Nanobody edits against a Steinernema USP8 dimerisation domain-containing protein

A single arginine stood out from the mostly helical site, among glutamates, lysines and hydrophobic side chains. The site belonged to a USP8 dimerisation domain-containing protein from Steinernema, and the binder was a nanobody, numbered here sequentially along its chain. All structures and changes in binding came from computation, not from measurement.

Target sequence: MNSDVLIVLNPKVRFEQLVAKSTVNVQLHPSMPLMRLIDALCLMKRLYEEYFEARNLEYAYMYGMRILSVSKAVVSRQDYCSSMTHIIENKILSKEFYAQMEQIRDAINHTYAKEAELLSKNMQERREQLLSATVSPESEHA

Starting nanobody: QVQLVESGGGLVQAEGSLRLSCLVSGDNIISFDMGWYRQAPGKQREFVARISFFGVEDYADSVRGRFTISKDNSKKTLYLQMGSLQPEDTAVYYCRLGWPYPYWGQGTQVTVSS

The predicted pose of the binder on its target:
């Protein structure tokens, strides 16, 4: 059984792998202007929204998590100032953003659980078909 | 990897006060969506309060004006100051970190006697 099949059969492991893809350390060049990071956050927010509209929930989740990671880096900068808080708080990390991200996560986990159940059922049916085809009175040992 | 440890629960008289603490340990880049939930015997777990990275607070209507959520980022600690406690506030209180997936503490019992 290949590793891709084993992952789909285990929704928890599958989601943990999505998390790993979503939470890679963000390496930001120290000399990058802070406003360029803000512009990048705004672009990432538009991409996040486009993936959500397209029902590509895995990519929406990945971009949402990257928005959180970059936002943490922005607010940790020495040149970060409180005037920038309204942009991040109101346009990027709003209450609605957090609520939607929870909805996306729940939908992904629901989908993973359903796909695991369907794959397990299909594999059981295939195993039963193969056992039926390989068992005959003439070929059965003793 | 991430652990949440609640403390500060106990038995208190009605109209009393308690302060709950939640220590967050482990390597967690996502300390934005932190909050408190509670569960009374035989009931579903319910939202109490949450705080954003920037300190924006949100409260359940049943506790608004009586409870105050706060955090100390340097100590990696989330707080819930509970005032004007009533018997209906009796529950196990849980700390929650929402990302990347929900992390829960073990809970701390709060019992409010009349």
């Amino acid at each position: 059984m290949n590793s891709d099949v084993l992952i789909v059969l285990n929704p928890k492991v599958r989601f943990e792998q999505l998390v790993a893809k979503s939470t890679v350390n963000v390496q930001l060049h120290p000399s990058m202007p802070l406003m360029r990071l803000i512009d990048a956050l705004c672009l990432m927010k538009r991409l996040y929204e486009e993936y959500f509209e397209a029902r590509n929930l895995e990519y929406a989740y990945m971009y949402g998590m990257r928005i959180l990671s970059v936002s943490k880096a922005v607010v940790s900068r020495q040149d970060y100032c409180s005037s920038m808080t309204h942009i991040i708080e109101n346009k990027i990390l709003s209450k609605e953003f957090y609520a939607q991200m929870e909805q996306i996560r729940d939908a992904i986990n629901h989908t993973y659980a359903k796909e695991a159940e369907l794959l397990s059922k299909n594999m059981q049916e295939r195993r039963e078909q193969l056992l039926s085809a390989t068992v005959s009175p003439e070929s059965e040992h003793a | 990897q991430v652990q949440l440890v609640e403390s500060g629960g106990g038995l208190v008289q009605a109209e009393g006060s308690l302060r709950l603490s939640c220590l967050v340990s482990g390597d967690n880049i996502i300390s934005f969506d932190m909050g408190w939930y509670r569960q009374a015997p035989g009931k579903q777990r319910e939202f109490v309060a949450r705080i954003s990275f920037f300190g924006v607070e949100d409260y359940a209507d049943s506790v608004r004006g009586r409870f105050t959520i706060s955090k100390d980022n340097s100590k990696k600690t989330l707080y819930l100051q509970m005032g004007s406690l009533q018997p209906e506030d009796t529950a196990v209180y849980y700390c929650r970190l929402g990302w990347p997936y929900p992390y829960w503490g073990q809970g701390t019992q709060v019992t409010v006697s009349s």

At the start, the binder's CDR3 loop lay against the target's Arg105, Phe15, Val19, Met65 and Met101. CDR1 covered target Leu68 and Lys72, and CDR2 reached target Val75 and Lys95. Each mutant was compared with the working design, the best so far, and every edit was to the binder.

The first mutant changed Trp99 to Leu and Pro102 to Ile in CDR3, and predicted binding was much stronger. The tryptophan had touched target Met65, Leu68, Met101, Glu102 and Arg105, while the leucine kept Met101 and Glu102 and added Tyr61. Ile102, like the proline, lay against target Arg105. The pose shifted, bringing binder Phe32 onto target Met65 and binder Phe53 onto target Lys72. The smaller leucine may have let the nanobody settle better, though neither edit was tested alone. This became the working design.

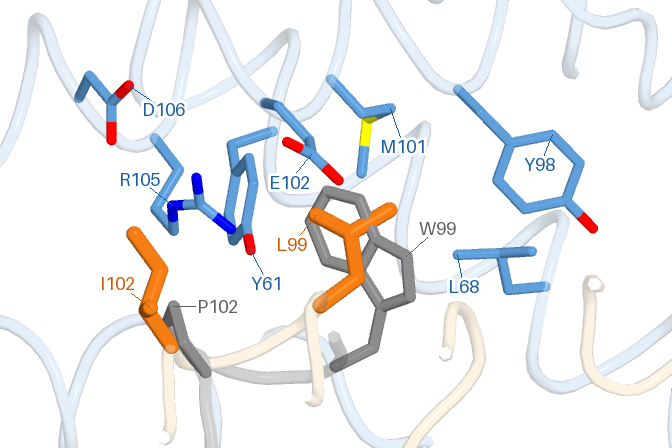
Trp99 to Leu and Pro102 to Ile near target Tyr61, Met101 and Arg105, with old side chains gray, new ones orange and target residues blue. In every panel, a dashed line is a polar contact in that particular model; the discussion ignores those that don't recur across predictions.

Phe32 to Tyr, Asp58 to Tyr and Ile102 to Thr together gave a predicted loss. Tyr32 no longer touched target Lys72. Tyr58 traded a salt bridge with target Lys95 for a hydrogen bond to Glu89, and Thr102 hydrogen-bonded to target Arg105 instead of packing against it. The new bonds apparently did not repay what was lost.

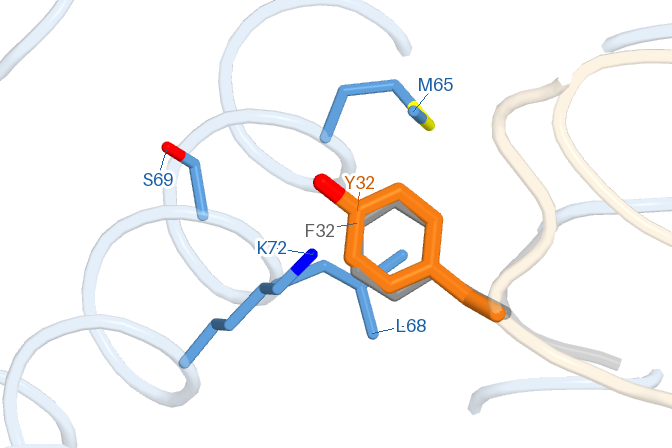
Phe32 to Tyr beside target Met65, Leu68 and Lys72.

Asp58 to Asn, Arg96 to His and Tyr101 to Phe were predicted to be strongly deleterious. The old residues had made salt bridges with target Lys95 and Glu102 and covered target Phe15, Glu16 and Val19. Removing two charged partners may have mattered, but no reliable pose emerged to show it.

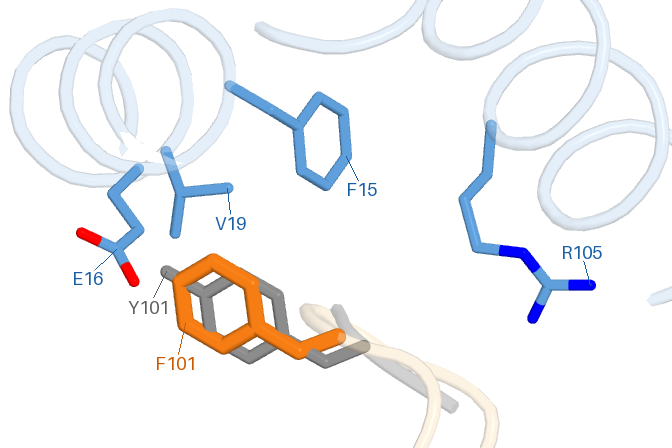
Tyr101 to Phe near target Phe15, Glu16 and Val19.

With Asp33 to Ser in CDR1 and Val56 to Lys in CDR2, predicted binding was about the same. Ser33 replaced a like-charge approach to target Glu102 with a hydrogen bond. Val56 had rested on target Glu89, whereas the lysine bonded to that residue's backbone and to Asn90, and lay against Lys95. Relief of one repulsion may have been offset by pairing two lysines. Neither edit was kept.

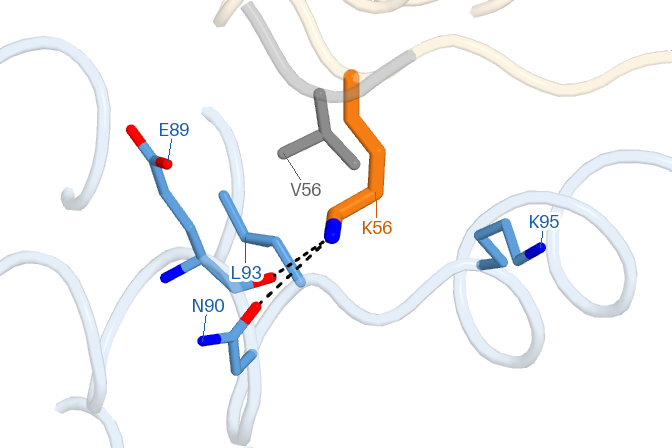
Val56 to Lys among target Glu89, Asn90 and Lys95.

Gly98 to Arg, alone, brought a large predicted loss. This CDR3 glycine had only grazed target Glu102 and Arg105, and the mutant could not be placed with confidence. The loop may have needed glycine's small size or backbone freedom there.

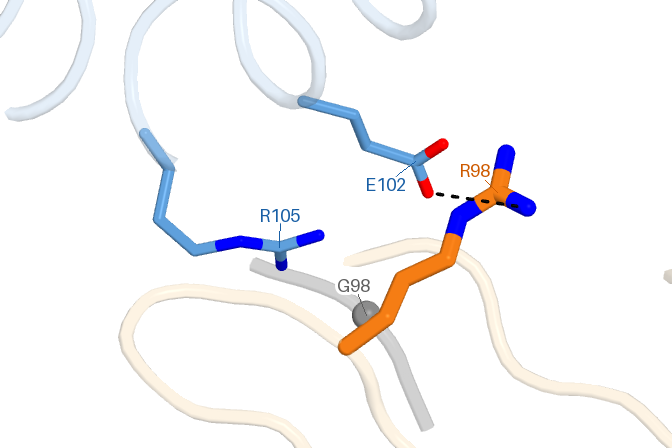
Gly98 to Arg near target Glu102 and Arg105.

Ser52 to Thr with Leu99 to Tyr was expected to hurt badly. The serine had sat against target Tyr98, and the leucine among target Tyr61, Met101 and Glu102. Both replacements were bulkier and might have crowded the interface, but the mutant's pose was too uncertain to tell.

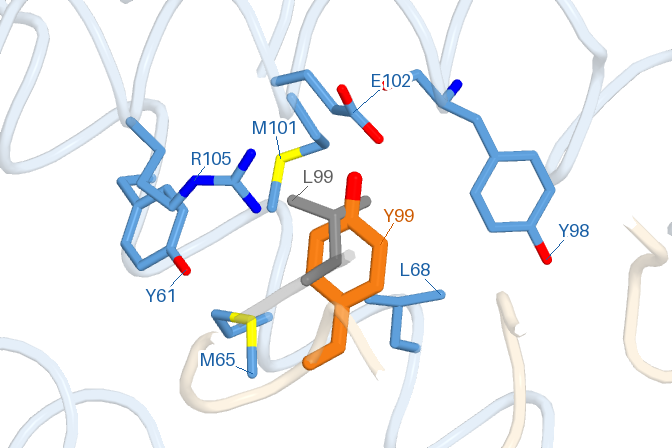
Leu99 to Tyr among target Tyr61, Met101 and Glu102.

The next mutant changed Phe53, Phe54 and Gly98 all to Pro, and predicted binding was far weaker. Between them, the two CDR2 rings had covered target Ser71, Lys72, Val75 and Leu93. No dependable pose was found. Proline restricts the backbone, so the edits may have distorted two loops as well as removing the rings.

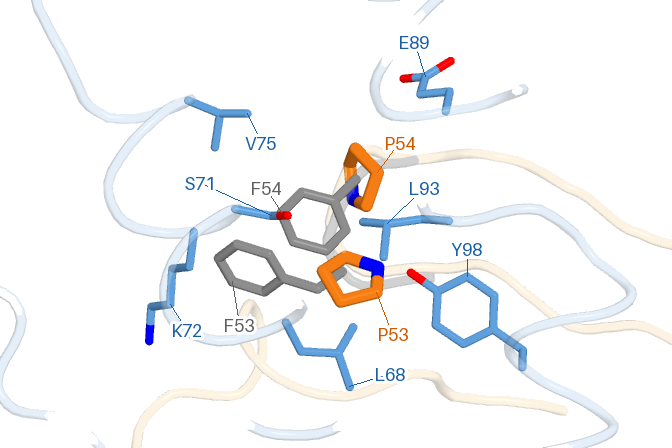
Phe53 to Pro and Phe54 to Pro, laid onto the earlier design's pose, near target Lys72, Val75 and Leu93.

Ser52 to Ala, Asp58 to Asn and Gly98 to Phe were together predicted to be highly deleterious. They removed a hydroxyl near target Tyr98 and the charge facing target Lys95, and put a ring in the glycine's place. Without a trustworthy pose, the cause remained open.

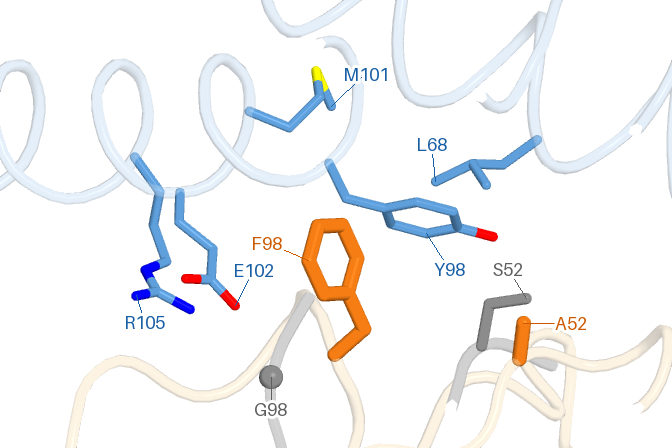
Ser52 to Ala and Gly98 to Phe near target Tyr98, Glu102 and Arg105.

Combining Phe54 to Leu, Leu99 to Met and Tyr101 to Ser produced a large predicted loss. Leu54 kept target Val75 and Leu93 but left Ser71 and Lys72. Met99 exchanged target Tyr61 and Glu102 for Met65 and Arg105. Ser101 scarcely reached target Phe15 and Val19, which the tyrosine had covered, so lost hydrophobic packing was a plausible cause.

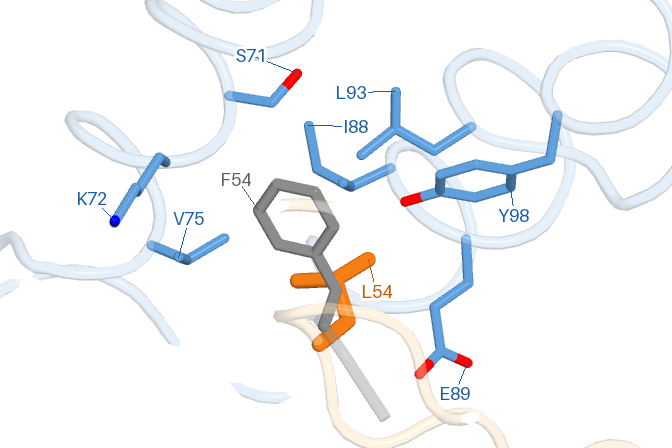
Phe54 to Leu near target Lys72, Val75 and Leu93.

Phe54 to Leu by itself was predicted to be beneficial. The leucine again held only target Val75 and Leu93, while neighbouring binder Phe53 gained target Ser71 and Leu93. The smaller side chain seemed to make room for that ring. The result also pointed to the CDR3 edits as the source of the previous loss. Leu54 joined the working design.

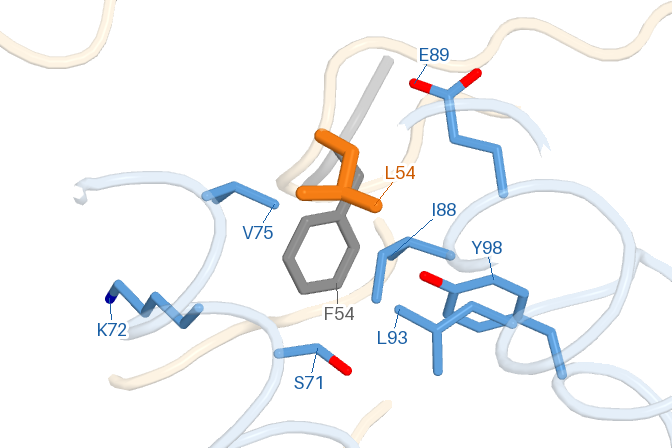
Phe54 to Leu with target Ser71, Val75 and Leu93.

When Phe32 to Tyr was made alone, predicted binding was much weaker. The phenylalanine had packed against target Met65, Leu68 and Lys72, but the tyrosine made no lasting contact, and binder Leu99 lost target Tyr61. In this background, the added hydroxyl seemed hard to accommodate.

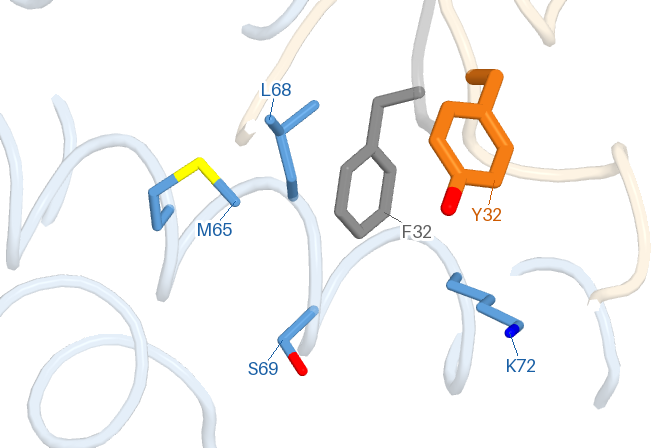
Phe32 to Tyr near target Met65, Leu68 and Ser69.

Asn28 to Ser, Phe32 to Tyr and Ile102 to Val were expected to hurt considerably. Neither residue at position 28 held a stable contact, and this time Tyr32 kept all three of the phenylalanine's partners, so CDR1 contacts did not explain the result. The shorter Val102 hardly reached target Arg105, and binder Leu99 again lost target Tyr61, suggesting a looser CDR3.

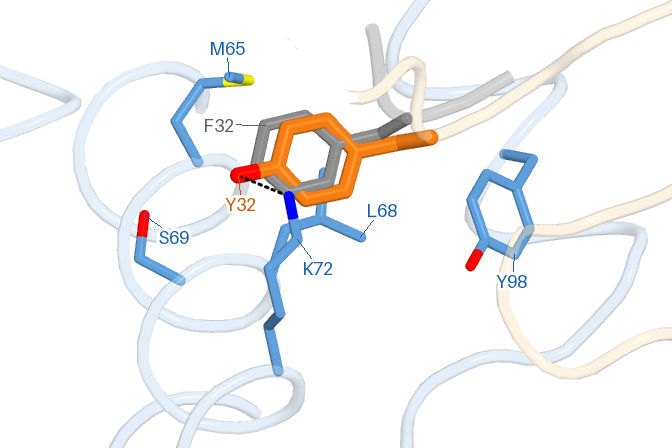
Phe32 to Tyr among target Met65, Leu68 and Lys72.

Phe53 to Gly with Gly98 to Asp gave a severe predicted loss. Phe53 had by now spanned target Leu68, Ser71, Lys72 and Leu93, and the backbone of Gly98 had hydrogen-bonded to target Arg105. The mutant had no credible pose, and either edit could have been responsible.

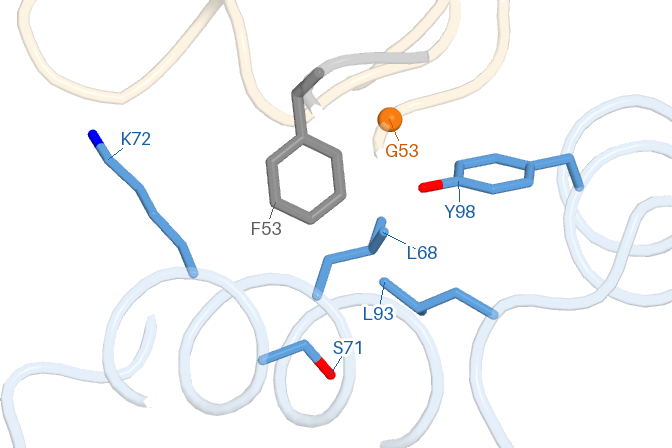
Phe53 to Gly beside target Leu68, Ser71, Lys72 and Leu93.

Leu54 to Trp was predicted to be strongly deleterious. The tryptophan kept target Leu93 but left Val75 for Tyr98, and binder Leu99 also moved onto that tyrosine, losing target Glu102. The large ring probably fitted poorly and disturbed the wider interface.

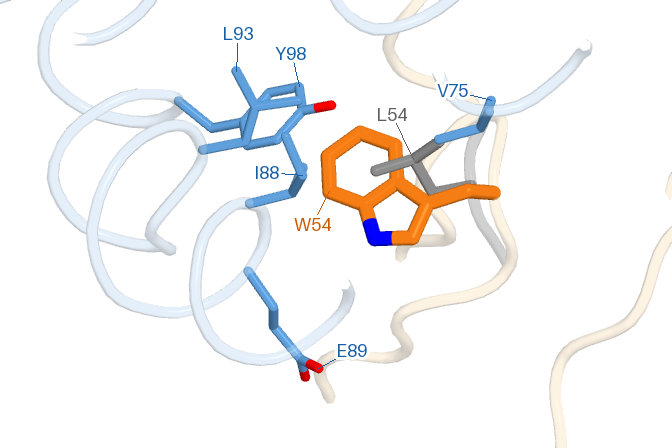
Leu54 to Trp near target Val75, Leu93 and Tyr98.

After Phe32 to Met and Tyr101 to Trp, predicted binding was far weaker. Met32 gave up target Met65 and Leu68 and only brushed Lys72. Trp101 left target Phe15, Glu16 and Val19 for a faint contact with Arg105. Both replacements were largely nonpolar, so shape presumably mattered too.

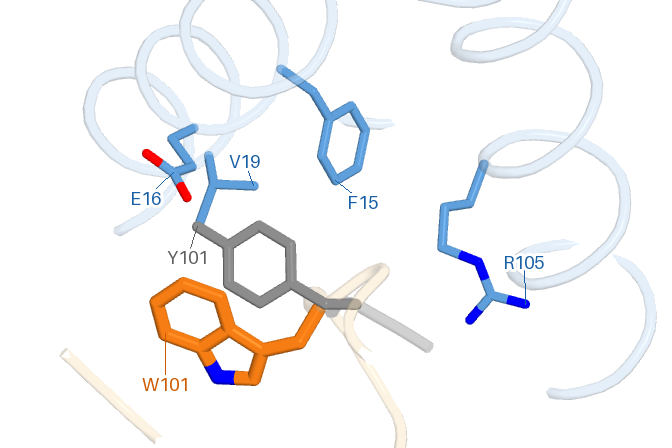
Tyr101 to Trp near target Phe15, Val19 and Arg105.

Val56 to Thr, Pro100 to Phe and Ile102 to Asp led to a large predicted loss. Thr56 hydrogen-bonded to target Glu89, which the valine had merely touched. Phe100 kept target Val19 and Met65 and added Thr23, but lacked the proline's backbone bond to Tyr61. Asp102 left target Arg105 and sat near the like charge of Asp106. Binder Phe32 also lost target Met65 and Leu68, and these costs apparently outweighed the new contacts.

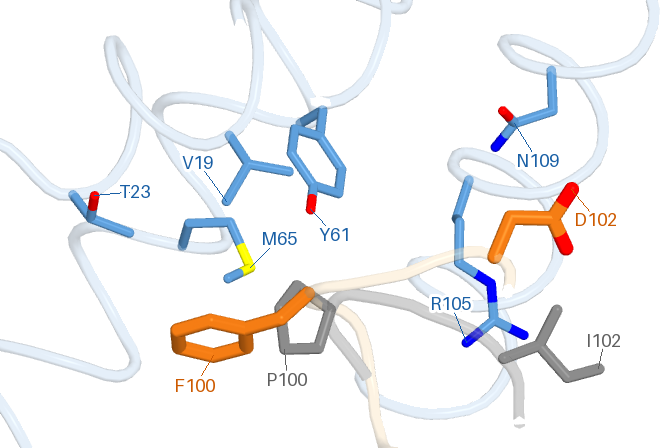
Pro100 to Phe and Ile102 to Asp near target Tyr61, Arg105 and Val19.

Leu54 to Val with Tyr101 to Met was expected to hurt greatly. The shorter valine touched target Glu89 instead of Val75 and Leu93, and the methionine kept target Phe15 and Glu16 but missed Val19. Each edit thus gave up hydrophobic contact, a likely reason for the result.

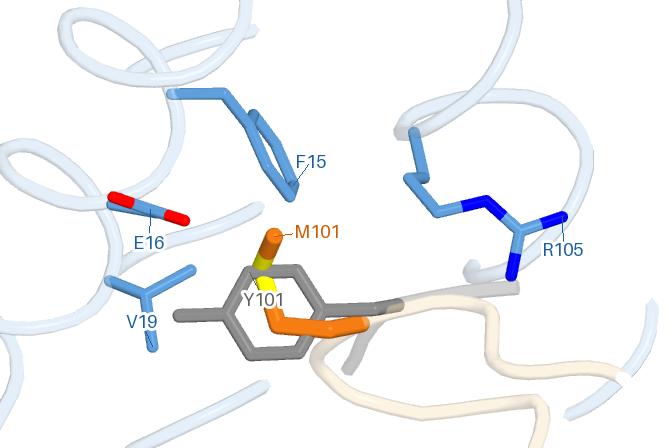
Tyr101 to Met beside target Phe15, Glu16 and Val19.

Phe32 to Tyr, Asp33 to Ser and Arg96 to Thr together gave a predicted gain. Tyr32 retained target Met65, Leu68 and Lys72, and Ser33 hydrogen-bonded to target Glu102, which the aspartate's charge had opposed. Thr96 made no stable contact, ending both the arginine's salt bridge with target Glu102 and its closeness to Arg105. Binder Arg50 moved against target Ala99 and Glu102, although binder Asp58 lost its salt bridge. Removing two like-charge pairs may have helped, but no single edit could be credited. Since Tyr32 alone had been predicted to hurt, its effect seemed to depend on its neighbours. All three edits were kept.

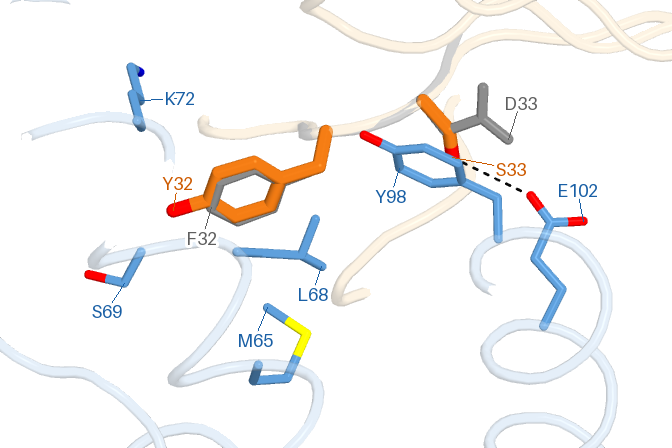
Phe32 to Tyr and Asp33 to Ser with target Met65, Leu68, Lys72 and Glu102.

That mutant was the best overall, with a confidently modelled interface and much stronger predicted binding than the start. It carried Tyr32, Ser33, Leu54, Thr96, Leu99 and Ile102.

Final nanobody: QVQLVESGGGLVQAEGSLRLSCLVSGDNIISYSMGWYRQAPGKQREFVARISFLGVEDYADSVRGRFTISKDNSKKTLYLQMGSLQPEDTAVYYCTLGLPYIYWGQGTQVTVSS

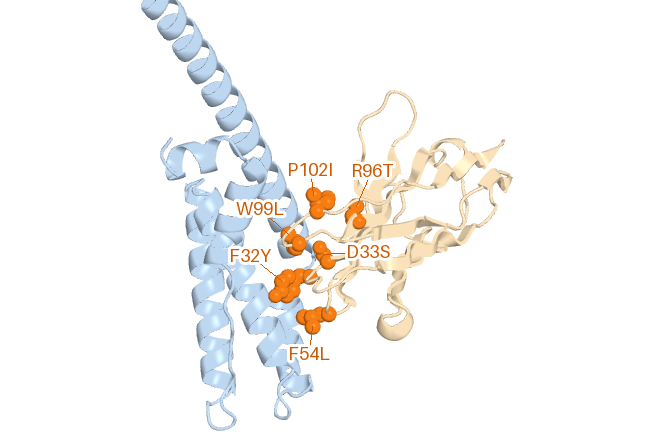
The whole final complex, with the target pale blue, the binder pale orange and side chains that differ from the start as orange spheres.

For this target, the predictions favored a closely fitted CDR3. Binder Gly98 offered its backbone to target Arg105, with Ile102 packed against the same arginine. Binder Leu99 met target Tyr61 and Met101, Pro100 met target Val19 and Met65, and Tyr101 covered target Phe15 and Val19. Elsewhere they favored an aromatic ring at binder position 32 over target Met65 and Leu68, another at 53 by target Lys72 and Leu93, and a medium-sized leucine at 54 on target Val75. Target Glu102 was best served by hydrogen bonds from binder Ser33 and Tyr37 and a salt bridge from binder Arg50. The predictions argued against replacing binder Gly98, placing tryptophan at 54 or adding the hydroxyl at 32 on its own. Less firmly, since those edits came in groups, they disfavored replacing binder Tyr101, losing packing at 102 and leaving like charges facing the target.